# Substitutions in a nanobody modelled against a DUF488 domain

The site posed a problem of mixed chemistry: hydrophobic side chains lay beside loops bearing charged residues and backbone groups, so a binder had to cover nonpolar surface while accommodating its polar neighbours. The target was a DUF488 domain-containing protein from Eubacteriales, possibly one domain of a longer chain, and the binder was a nanobody (VHH). Every structure and binding effect described here was predicted by computation, not measured.

Target sequence: MKKRIFTGNYEECKIGNLISISGDRGKSVGFTGKSIPQLAPKRKFWEIWHNNIGKIPEEQNNRYYIEEYYKQVLSQIDIEEVLKDEKDPILLCYEKEGQFCHRHVLAEFINLKYGIYVPDISISEDLEIIEHKKPEYIREILQKLMEKEVER

Starting nanobody: QVQLVESGGGLVQAGGSLRLACIASGRTFDDYIMAWFRQAPGKEREFVAAINENHVSAYYGESVKGRFTISRDNAKNTVYLQMNRLKPEDTAVYFCAALRIVLSGGVVKLALYFWGQGTQVTVSS

Backbone model:
Amino acid sequence: MKKRIFTGNYEECKIGNLISISGDRGKSVGFTGKSIPQLAPKRKFWEIWHNNIGKIPEEQNNRYYIEEYYKQVLSQIDIEEVLKDEKDPILLCYEKEGQFCHRHVLAEFINLKYGIYVPDISISEDLEIIEHKKPEYIREILQKLMEKEVER
Amino acid sequence: QVQLVESGGGLVQAGGSLRLACIASGRTFDDYIMAWFRQAPGKEREFVAAINENHVSAYYGESVKGRFTISRDNAKNTVYLQMNRLKPEDTAVYFCAALRIVLSGGVVKLALYFWGQGTQVTVSS
Repeated sequence: MKKRIFTGNYEECKIGNLISISGDRGKSVGFTGKSIPQLAPKRKFWEIWHNNIGKIPEEQNNRYYIEEYYKQVLSQIDIEEVLKDEKDPILLCYEKEGQFCHRHVLAEFINLKYGIYVPDISISEDLEIIEHKKPEYIREILQKLMEKEVER
Repeated sequence: QVQLVESGGGLVQAGGSLRLACIASGRTFDDYIMAWFRQAPGKEREFVAAINENHVSAYYGESVKGRFTISRDNAKNTVYLQMNRLKPEDTAVYFCAALRIVLSGGVVKLALYFWGQGTQVTVSS
């Protein structure tokens, strides 16, 4: 699979092939573009994660989210098929720079599975692109999950 | 390759309207973000408007939001800029451009692949 793929958030990415991966298709901020709801988190584990915010250590909570998103979404979907007709897609969710989001998990999964680097970006009003770092533990957790799947 | 030719510029009174067109030739321009920029004498080039390759959404510079409308017709390989309620400060050479987001040498950037020669818009007070 040879393709350019990006992630971003609705507020900071207004130009490009913008595609929602949120369950509500970006409606809360007036987004009206294309969506791939198959890449959205499932309601049940999202709610558990959301209710734990501020109650348990953040990385522990995010580990639960990563594990469930992998098991229920990423391992069940053919990413190559769902993106086959999209040129330079920017996959969008709500969380701003520095906040954990399933888009970061998706980006690392694509890199591990297909060898494609997926930058997380914002586009300034001056049309400059800014790349944001992702939490390093996301990749570590995903590698272990994917290694267990191969062994089994 | 894409060749871009702008048209529709001219002299217009303040408060008036103009419609610019940008015709692409050579390759299909469906794969590009299409944008308008402008440059007034002695000033830096300014972003005006962009329309995404799927033409679902458009984005505008603050100085033209609500007055200008960008659109594209992929069947005709044409991008339009409808300019209403023109002001003397809109006086500039207007350029059409084709853009893509690229990852080059580990750096993500918005690359300007092609642009036209420009068309002069002059708004008299």

Numbering ran sequentially along each chain, without an antibody scheme. In the starting model, CDR3 residues Ile101, Val108 and Leu110 covered a hydrophobic patch that included target Phe6, Ile90, Leu127 and Ile129, and framework Phe37 and Phe47 also met target Leu127. CDR2 and Ile33 of CDR1 lay along the target loop from Lys14 to Asn17. Binder Asp31 and Arg100 formed salt bridges with target Lys87 and Asp88, respectively. A script chose the substitutions, and each mutant was made from and compared with the incumbent, the best design up to that point.

1. Tyr59 to Trp changed a CDR2 residue that rested against target Lys14 and Ile15. Predicted affinity fell. The tryptophan kept both contacts and added target Glu125, and binder Val102 met target Arg4, but binder Phe37 and Leu110 lost target Leu127 and Ile129, respectively. The larger ring may have shifted the nanobody at the expense of hydrophobic packing.

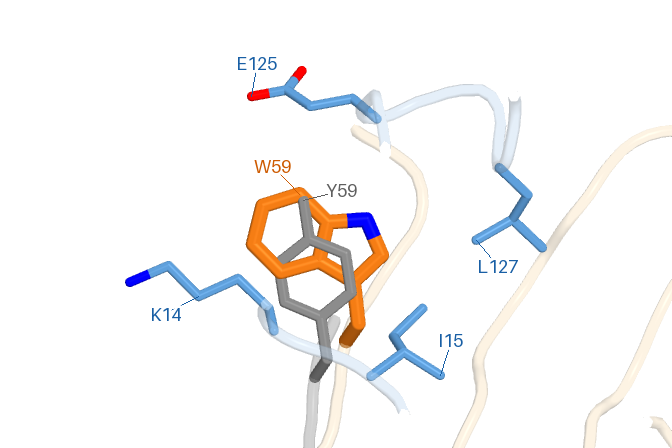
Tyr59 to Trp, with the old side chain in gray, the new one in orange and target Lys14, Ile15, Glu125 and Leu127 in blue. Dashes in these pictures mark polar contacts in a single prediction; the text goes by what most predictions agree on, which may be fewer bonds.

2. Val56 to Trp in CDR2 was combined with Arg100 to Leu in CDR3. The valine had grazed target Thr32 and Gly33, while the arginine paired with target Asp88 close to the like charge of target Arg4. The mutant came out far behind in the prediction, and no reliable bound arrangement emerged. Losing the salt bridge or adding bulk to CDR2 could each have been responsible.

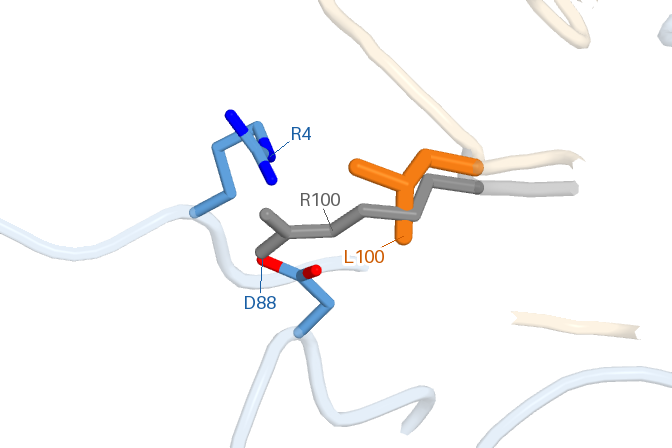
Arg100 to Leu, with target Arg4 and Asp88.

3. Asn54 to Asp and Tyr59 to Ser both altered CDR2, where the asparagine hydrogen-bonded to target Asn17 and touched Lys34, and the tyrosine covered target Lys14 and Ile15. The modelled interaction became much weaker. Both new residues made only marginal contact, and binder Asp31 stopped packing against target Lys87. Aspartate lacks the amide's hydrogen-bond donor and serine lacks the ring's surface, so either could have contributed.

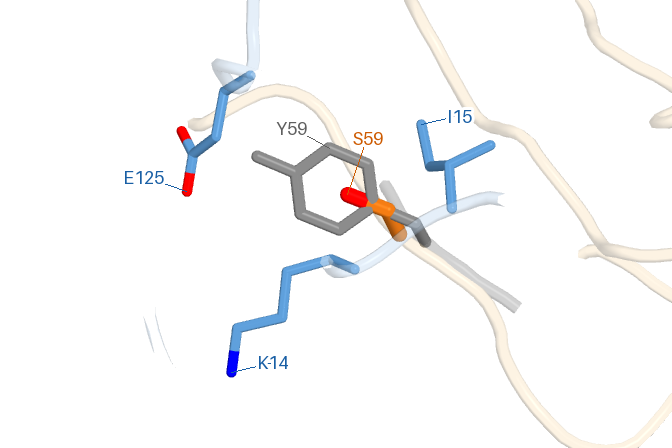
Tyr59 to Ser, with target Lys14, Ile15 and Glu125.

4. Ser57 to Gly removed a CDR2 side chain that had no persistent contact with the target. Predicted affinity dropped. Glycine found no partner either, so contacts did not explain the result, although a more flexible loop was one possible cause.

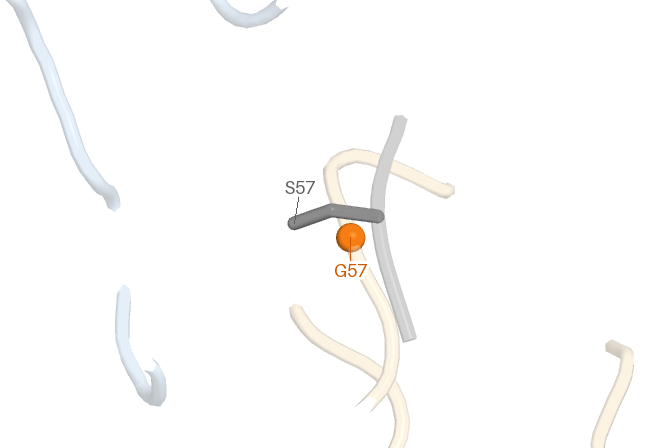
Ser57 to Gly, with no target residue near enough to be drawn.

5. Ile101 to Leu and Leu110 to Ile exchanged isomers in CDR3. The first position touched target Phe6, Ile90 and Ile129, and the second touched target Leu127 and Ile129. Predicted affinity fell sharply, and the mutant could not be placed on the target with confidence. Because size and hydrophobicity were essentially conserved, side-chain branching probably mattered at one or both positions.

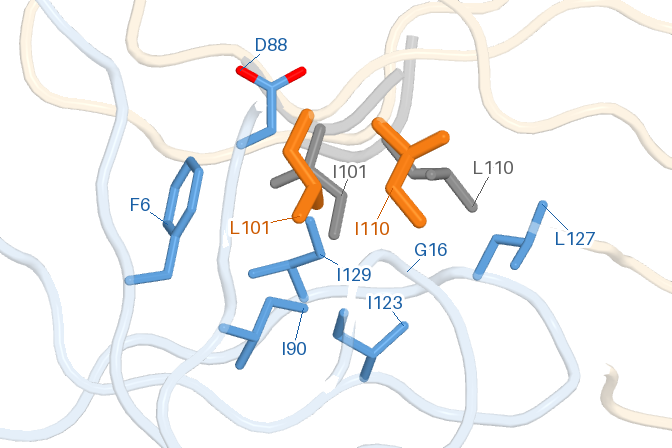
Ile101 to Leu and Leu110 to Ile, among target residues including Phe6, Ile90, Leu127 and Ile129.

6. Asn52 to Ala shortened a CDR2 residue that lay against target Ile15 and Gly16 and hydrogen-bonded to the Gly16 backbone. The modelled interaction weakened. Alanine retained only the packing against Gly16. In this sequence background, nothing appeared to compensate for the lost hydrogen bond and Ile15 contact.

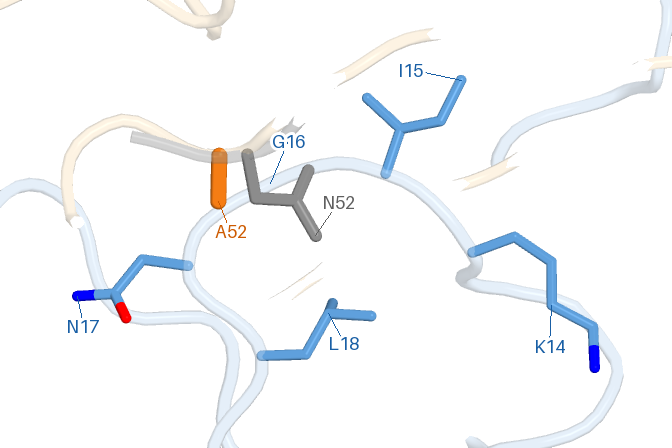
Asn52 to Ala, beside target Lys14 through Leu18.

7. Tyr59 to Lys replaced the CDR2 ring covering target Lys14 and Ile15, and Leu103 to Glu changed a CDR3 residue in light contact with target Arg4, Tyr117 and Pro119. The pair came out behind in the prediction. Lys59 formed a salt bridge with target Glu125 and touched Leu127, Glu103 settled against target Tyr117 and Pro119, and binder Val102 reached target Arg4. These gains apparently did not repay the loss of the tyrosine's contacts and of binder Phe37 against target Leu127, though the two substitutions were not separated.

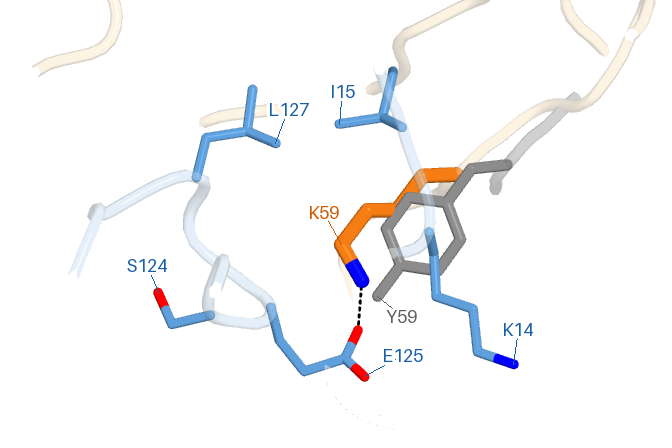
Tyr59 to Lys, with target Lys14, Ile15, Ser124, Glu125 and Leu127.

8. Lys109 to Val altered a CDR3 residue that only brushed target Ile129. The modelled interaction grew far weaker. Valine brushed the same residue, leaving the large effect unexplained by contacts. A β-branched side chain might have disturbed the loop between binder Val108 and Leu110.

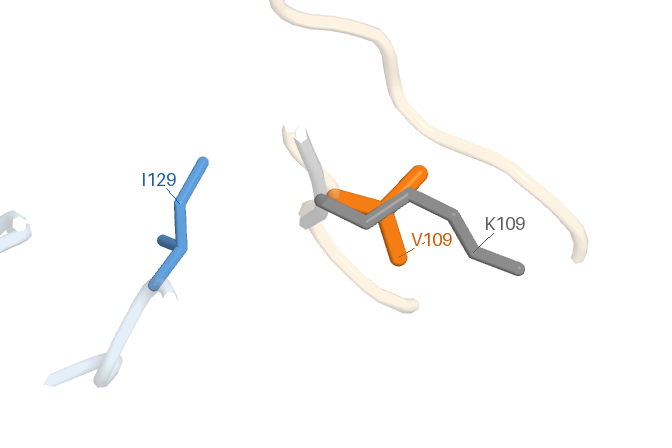
Lys109 to Val, with target Ile129.

9. Leu110 to Val trimmed the CDR3 side chain seated on target Leu127 and Ile129. Predicted affinity declined. Valine still reached both residues, and binder Leu103 gained target Phe6, but binder Ile101 lost target Ile90. The shorter side chain may have caused CDR3 to settle less favorably on the hydrophobic patch.

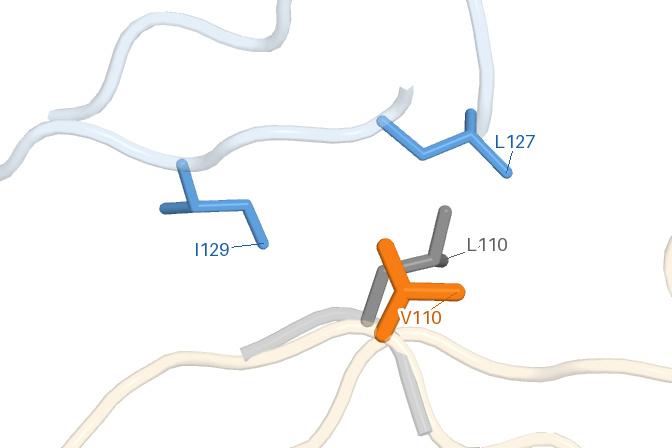
Leu110 to Val, with target Leu127 and Ile129.

10. Glu53 to Asn changed a CDR2 residue lying against target Asn17, and Leu112 to Val changed a CDR3 residue with no lasting target contact. Predicted affinity rose, and this double mutant replaced the starting design as the incumbent. Asn53 only skimmed target Gly16, Asn17 and Lys87, but binder Asn54, His55 and Tyr59 gained packing against target Asn17, Gly33 and Leu127, respectively. Binder Phe37, Tyr59 and Val108 in turn lost target Leu127, Lys14 and Ile121. A shorter, neutral residue may have let CDR2 sit better, but neither substitution could be credited alone.

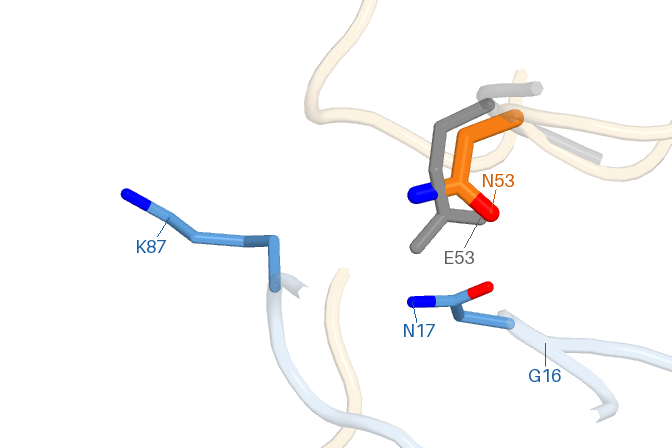
Glu53 to Asn, with target Gly16, Asn17 and Lys87.

11. His55 to Ile replaced a CDR2 ring that now leaned on target Gly33 and Lys34. Predicted affinity was about unchanged, and the incumbent was retained. Isoleucine made glancing contacts with target Leu18 and Phe31 through Gly33. Binder Ser57 and Tyr59 gained hydrogen bonds to the target Lys14 backbone as binder Asn52 lost one; binder Ala50 also met target Leu127, while binder Asn54 stopped packing against target Asn17. The gains and losses seemed to cancel.

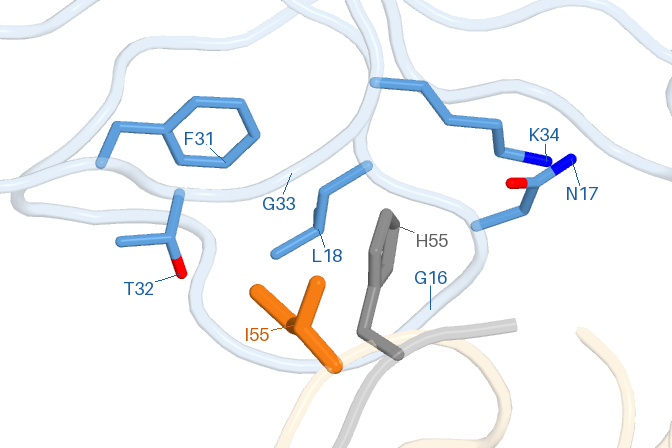
His55 to Ile, with target Gly16 through Leu18 and Phe31 through Lys34.

12. Leu110 to Arg changed the CDR3 residue that touched target Leu127 in the incumbent. The mutant fell far behind in the prediction and yielded no trustworthy complex. A long, charged side chain was probably hard to accommodate on this nonpolar surface. Together with the valine mutant, this suggested that both the hydrophobicity and the shape of leucine mattered.

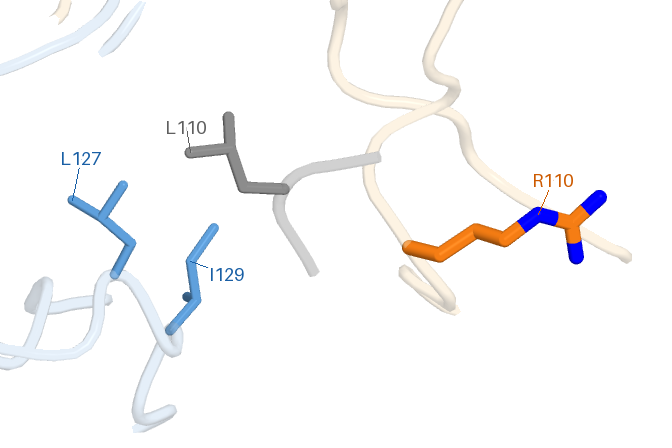
Leu110 to Arg, with the mutant laid onto the earlier design's pose beside target Leu127 and Ile129.

13. Val108 to Pro altered a CDR3 residue in contact with target Phe6, Pro119 and Ile129. The modelled interaction became stronger, and the substitution was carried forward. Proline kept those partners and added target Ile121 and Glu131. Binder Phe37 regained target Leu127, binder Tyr59 traded target Leu127 for Lys14, and binder Asp31 ceased packing against target Lys87. Proline restricts the backbone while offering a nonpolar ring, which may have held CDR3 in a shape suited to the patch.

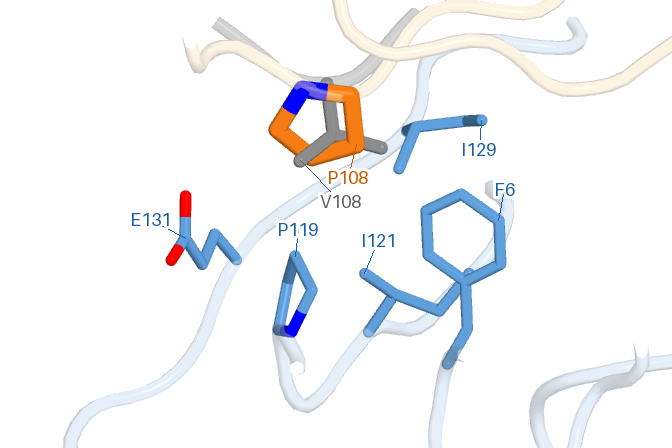
Val108 to Pro, with target Phe6, Pro119, Ile121, Ile129 and Glu131.

14. Tyr113 to Phe removed the hydroxyl from a CDR3 residue in faint contact with target Arg4. The mutant came out roughly level in the prediction and was not kept. Phenylalanine had no consistent target contact, suggesting that the hydroxyl contributed little at this edge of the interface.

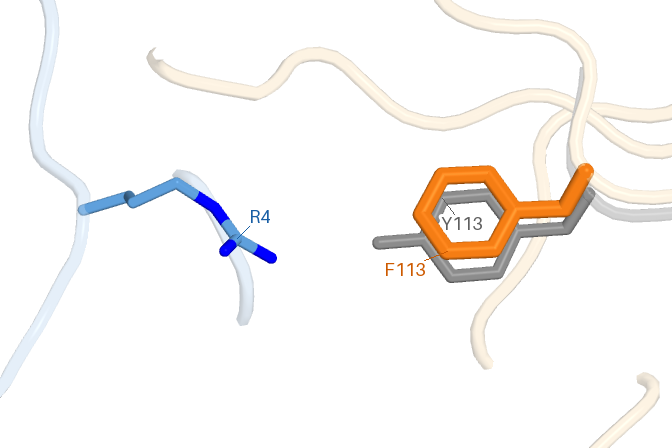
Tyr113 to Phe, with target Arg4.

15. Ala50 to Lys lengthened a CDR2 side chain that sat against target Ile15. Predicted affinity dropped steeply. Lysine lay on target Leu127 instead, framework Phe37 and Phe47 both lost that residue, and binder Ile33 lost target Gly16. Binder Asp31 regained packing against target Lys87, but binder Arg100 also approached that like charge. The long, charged side chain probably displaced the nanobody from a fit that alanine had allowed.

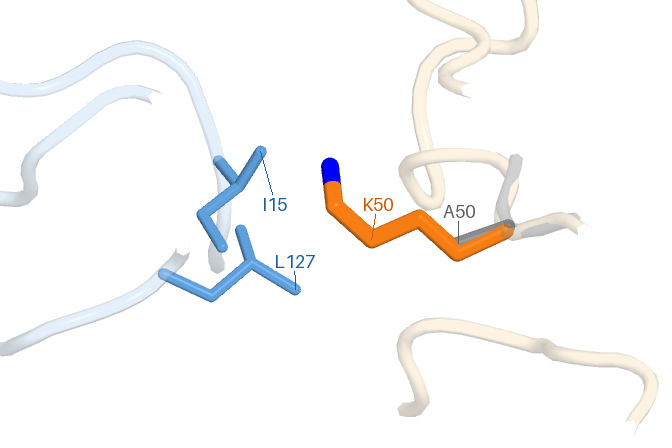
Ala50 to Lys, with the old binder laid onto the new pose beside target Ile15 and Leu127.

16. Asn52 to Ala was made in the current incumbent, where this CDR2 asparagine hydrogen-bonded to the backbone of target Lys14 and Gly16 and lay against Ile15 and Gly16. The mutant came out ahead in the prediction and became the incumbent. Alanine nestled against target Ile15 and Leu18, while binder Asn53 gained packing and a backbone-to-backbone hydrogen bond with target Gly16. Binder Asp31 exchanged its salt bridge to target Lys87 for packing, and binder Phe37 lost target Leu127. The contrast with mutant 6 suggested that the intervening substitutions, perhaps the adjacent Asn53, let the loop replace the hydrogen bonding that alanine gave up.

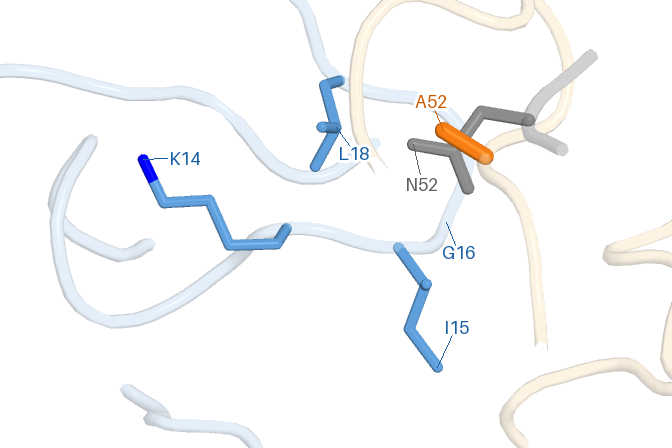
Asn52 to Ala, with target Lys14, Ile15, Gly16 and Leu18.

17. Asn54 to Asp in CDR2 was paired with Val102 to Leu in CDR3. The asparagine by now only grazed target Leu18, Gly33 and Lys34, and the valine rested on target Arg4. The modelled interaction weakened greatly. Asp54 made no sustained contact, Leu102 scarcely reached Arg4, binder Asn53 lost its hydrogen bond and packing with target Gly16, and binder Ser57 lost its hydrogen bond to the target Lys14 backbone. As in mutant 3, a negative charge at position 54 may have unsettled CDR2, but it was never tested alone.

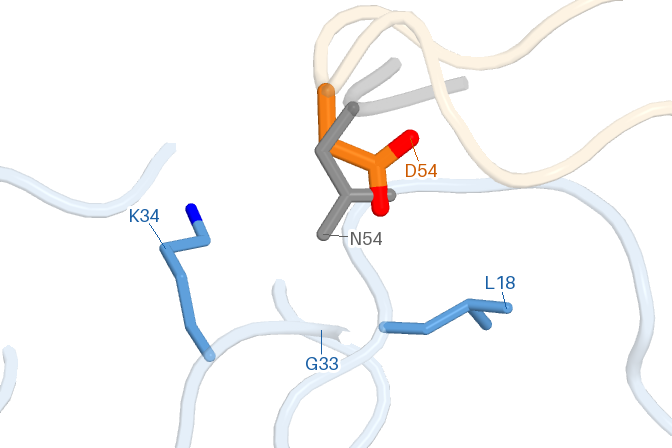
Asn54 to Asp, with target Leu18, Gly33 and Lys34.

The best design was mutant 16, which carried Asn52 to Ala, Glu53 to Asn, Val108 to Pro and Leu112 to Val. It came out far ahead of the starting nanobody in the prediction, and its interface was modelled with confidence.

Final nanobody: QVQLVESGGGLVQAGGSLRLACIASGRTFDDYIMAWFRQAPGKEREFVAAIANNHVSAYYGESVKGRFTISRDNAKNTVYLQMNRLKPEDTAVYFCAALRIVLSGGVPKLAVYFWGQGTQVTVSS

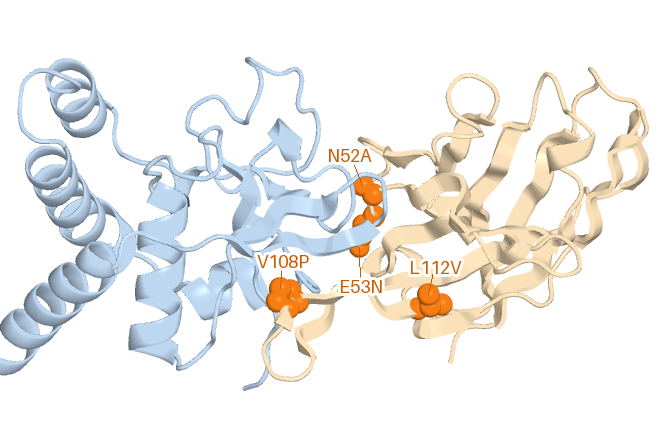
The whole final complex, with the target in pale blue, the binder in pale orange and the side chains that differ from the start as orange spheres.

On the hydrophobic patch, the predictions favored closely fitted nonpolar side chains. In the final model, binder Ile101 covered target Phe6, Ile90 and Ile129, and binder Pro108 met target Pro119, Ile121, Ile129 and Glu131. Binder Leu110 lay on target Leu127 and Ile129, with framework Phe47 also against Leu127.

Along the target loop from Lys14 to Asn17, they favored small side chains and hydrogen bonds to the backbone. Binder Ala50 and Ala52 sat on target Ile15, and binder Asn53 bonded to target Gly16 and Asn17, although Ala52 helped only in the design that already held the other retained substitutions. Tyrosine remained the preferred residue at binder position 59, where it combined broad packing with hydrogen bonds to the backbone of target Glu12, Lys14 and Ile123. Salt bridges joined binder Arg100 to target Asp88 and binder Lys65 to target Glu125, but their individual worth was not isolated.

The predictions argued against long, charged side chains at binder positions 50 and 110, valine at 109 or 110, glycine at 57 and tryptophan at 59. On the weaker evidence of double mutants, they also discouraged aspartate at 54, serine or lysine at 59, removal of Arg100 and an exchange of isomers at 101 and 110.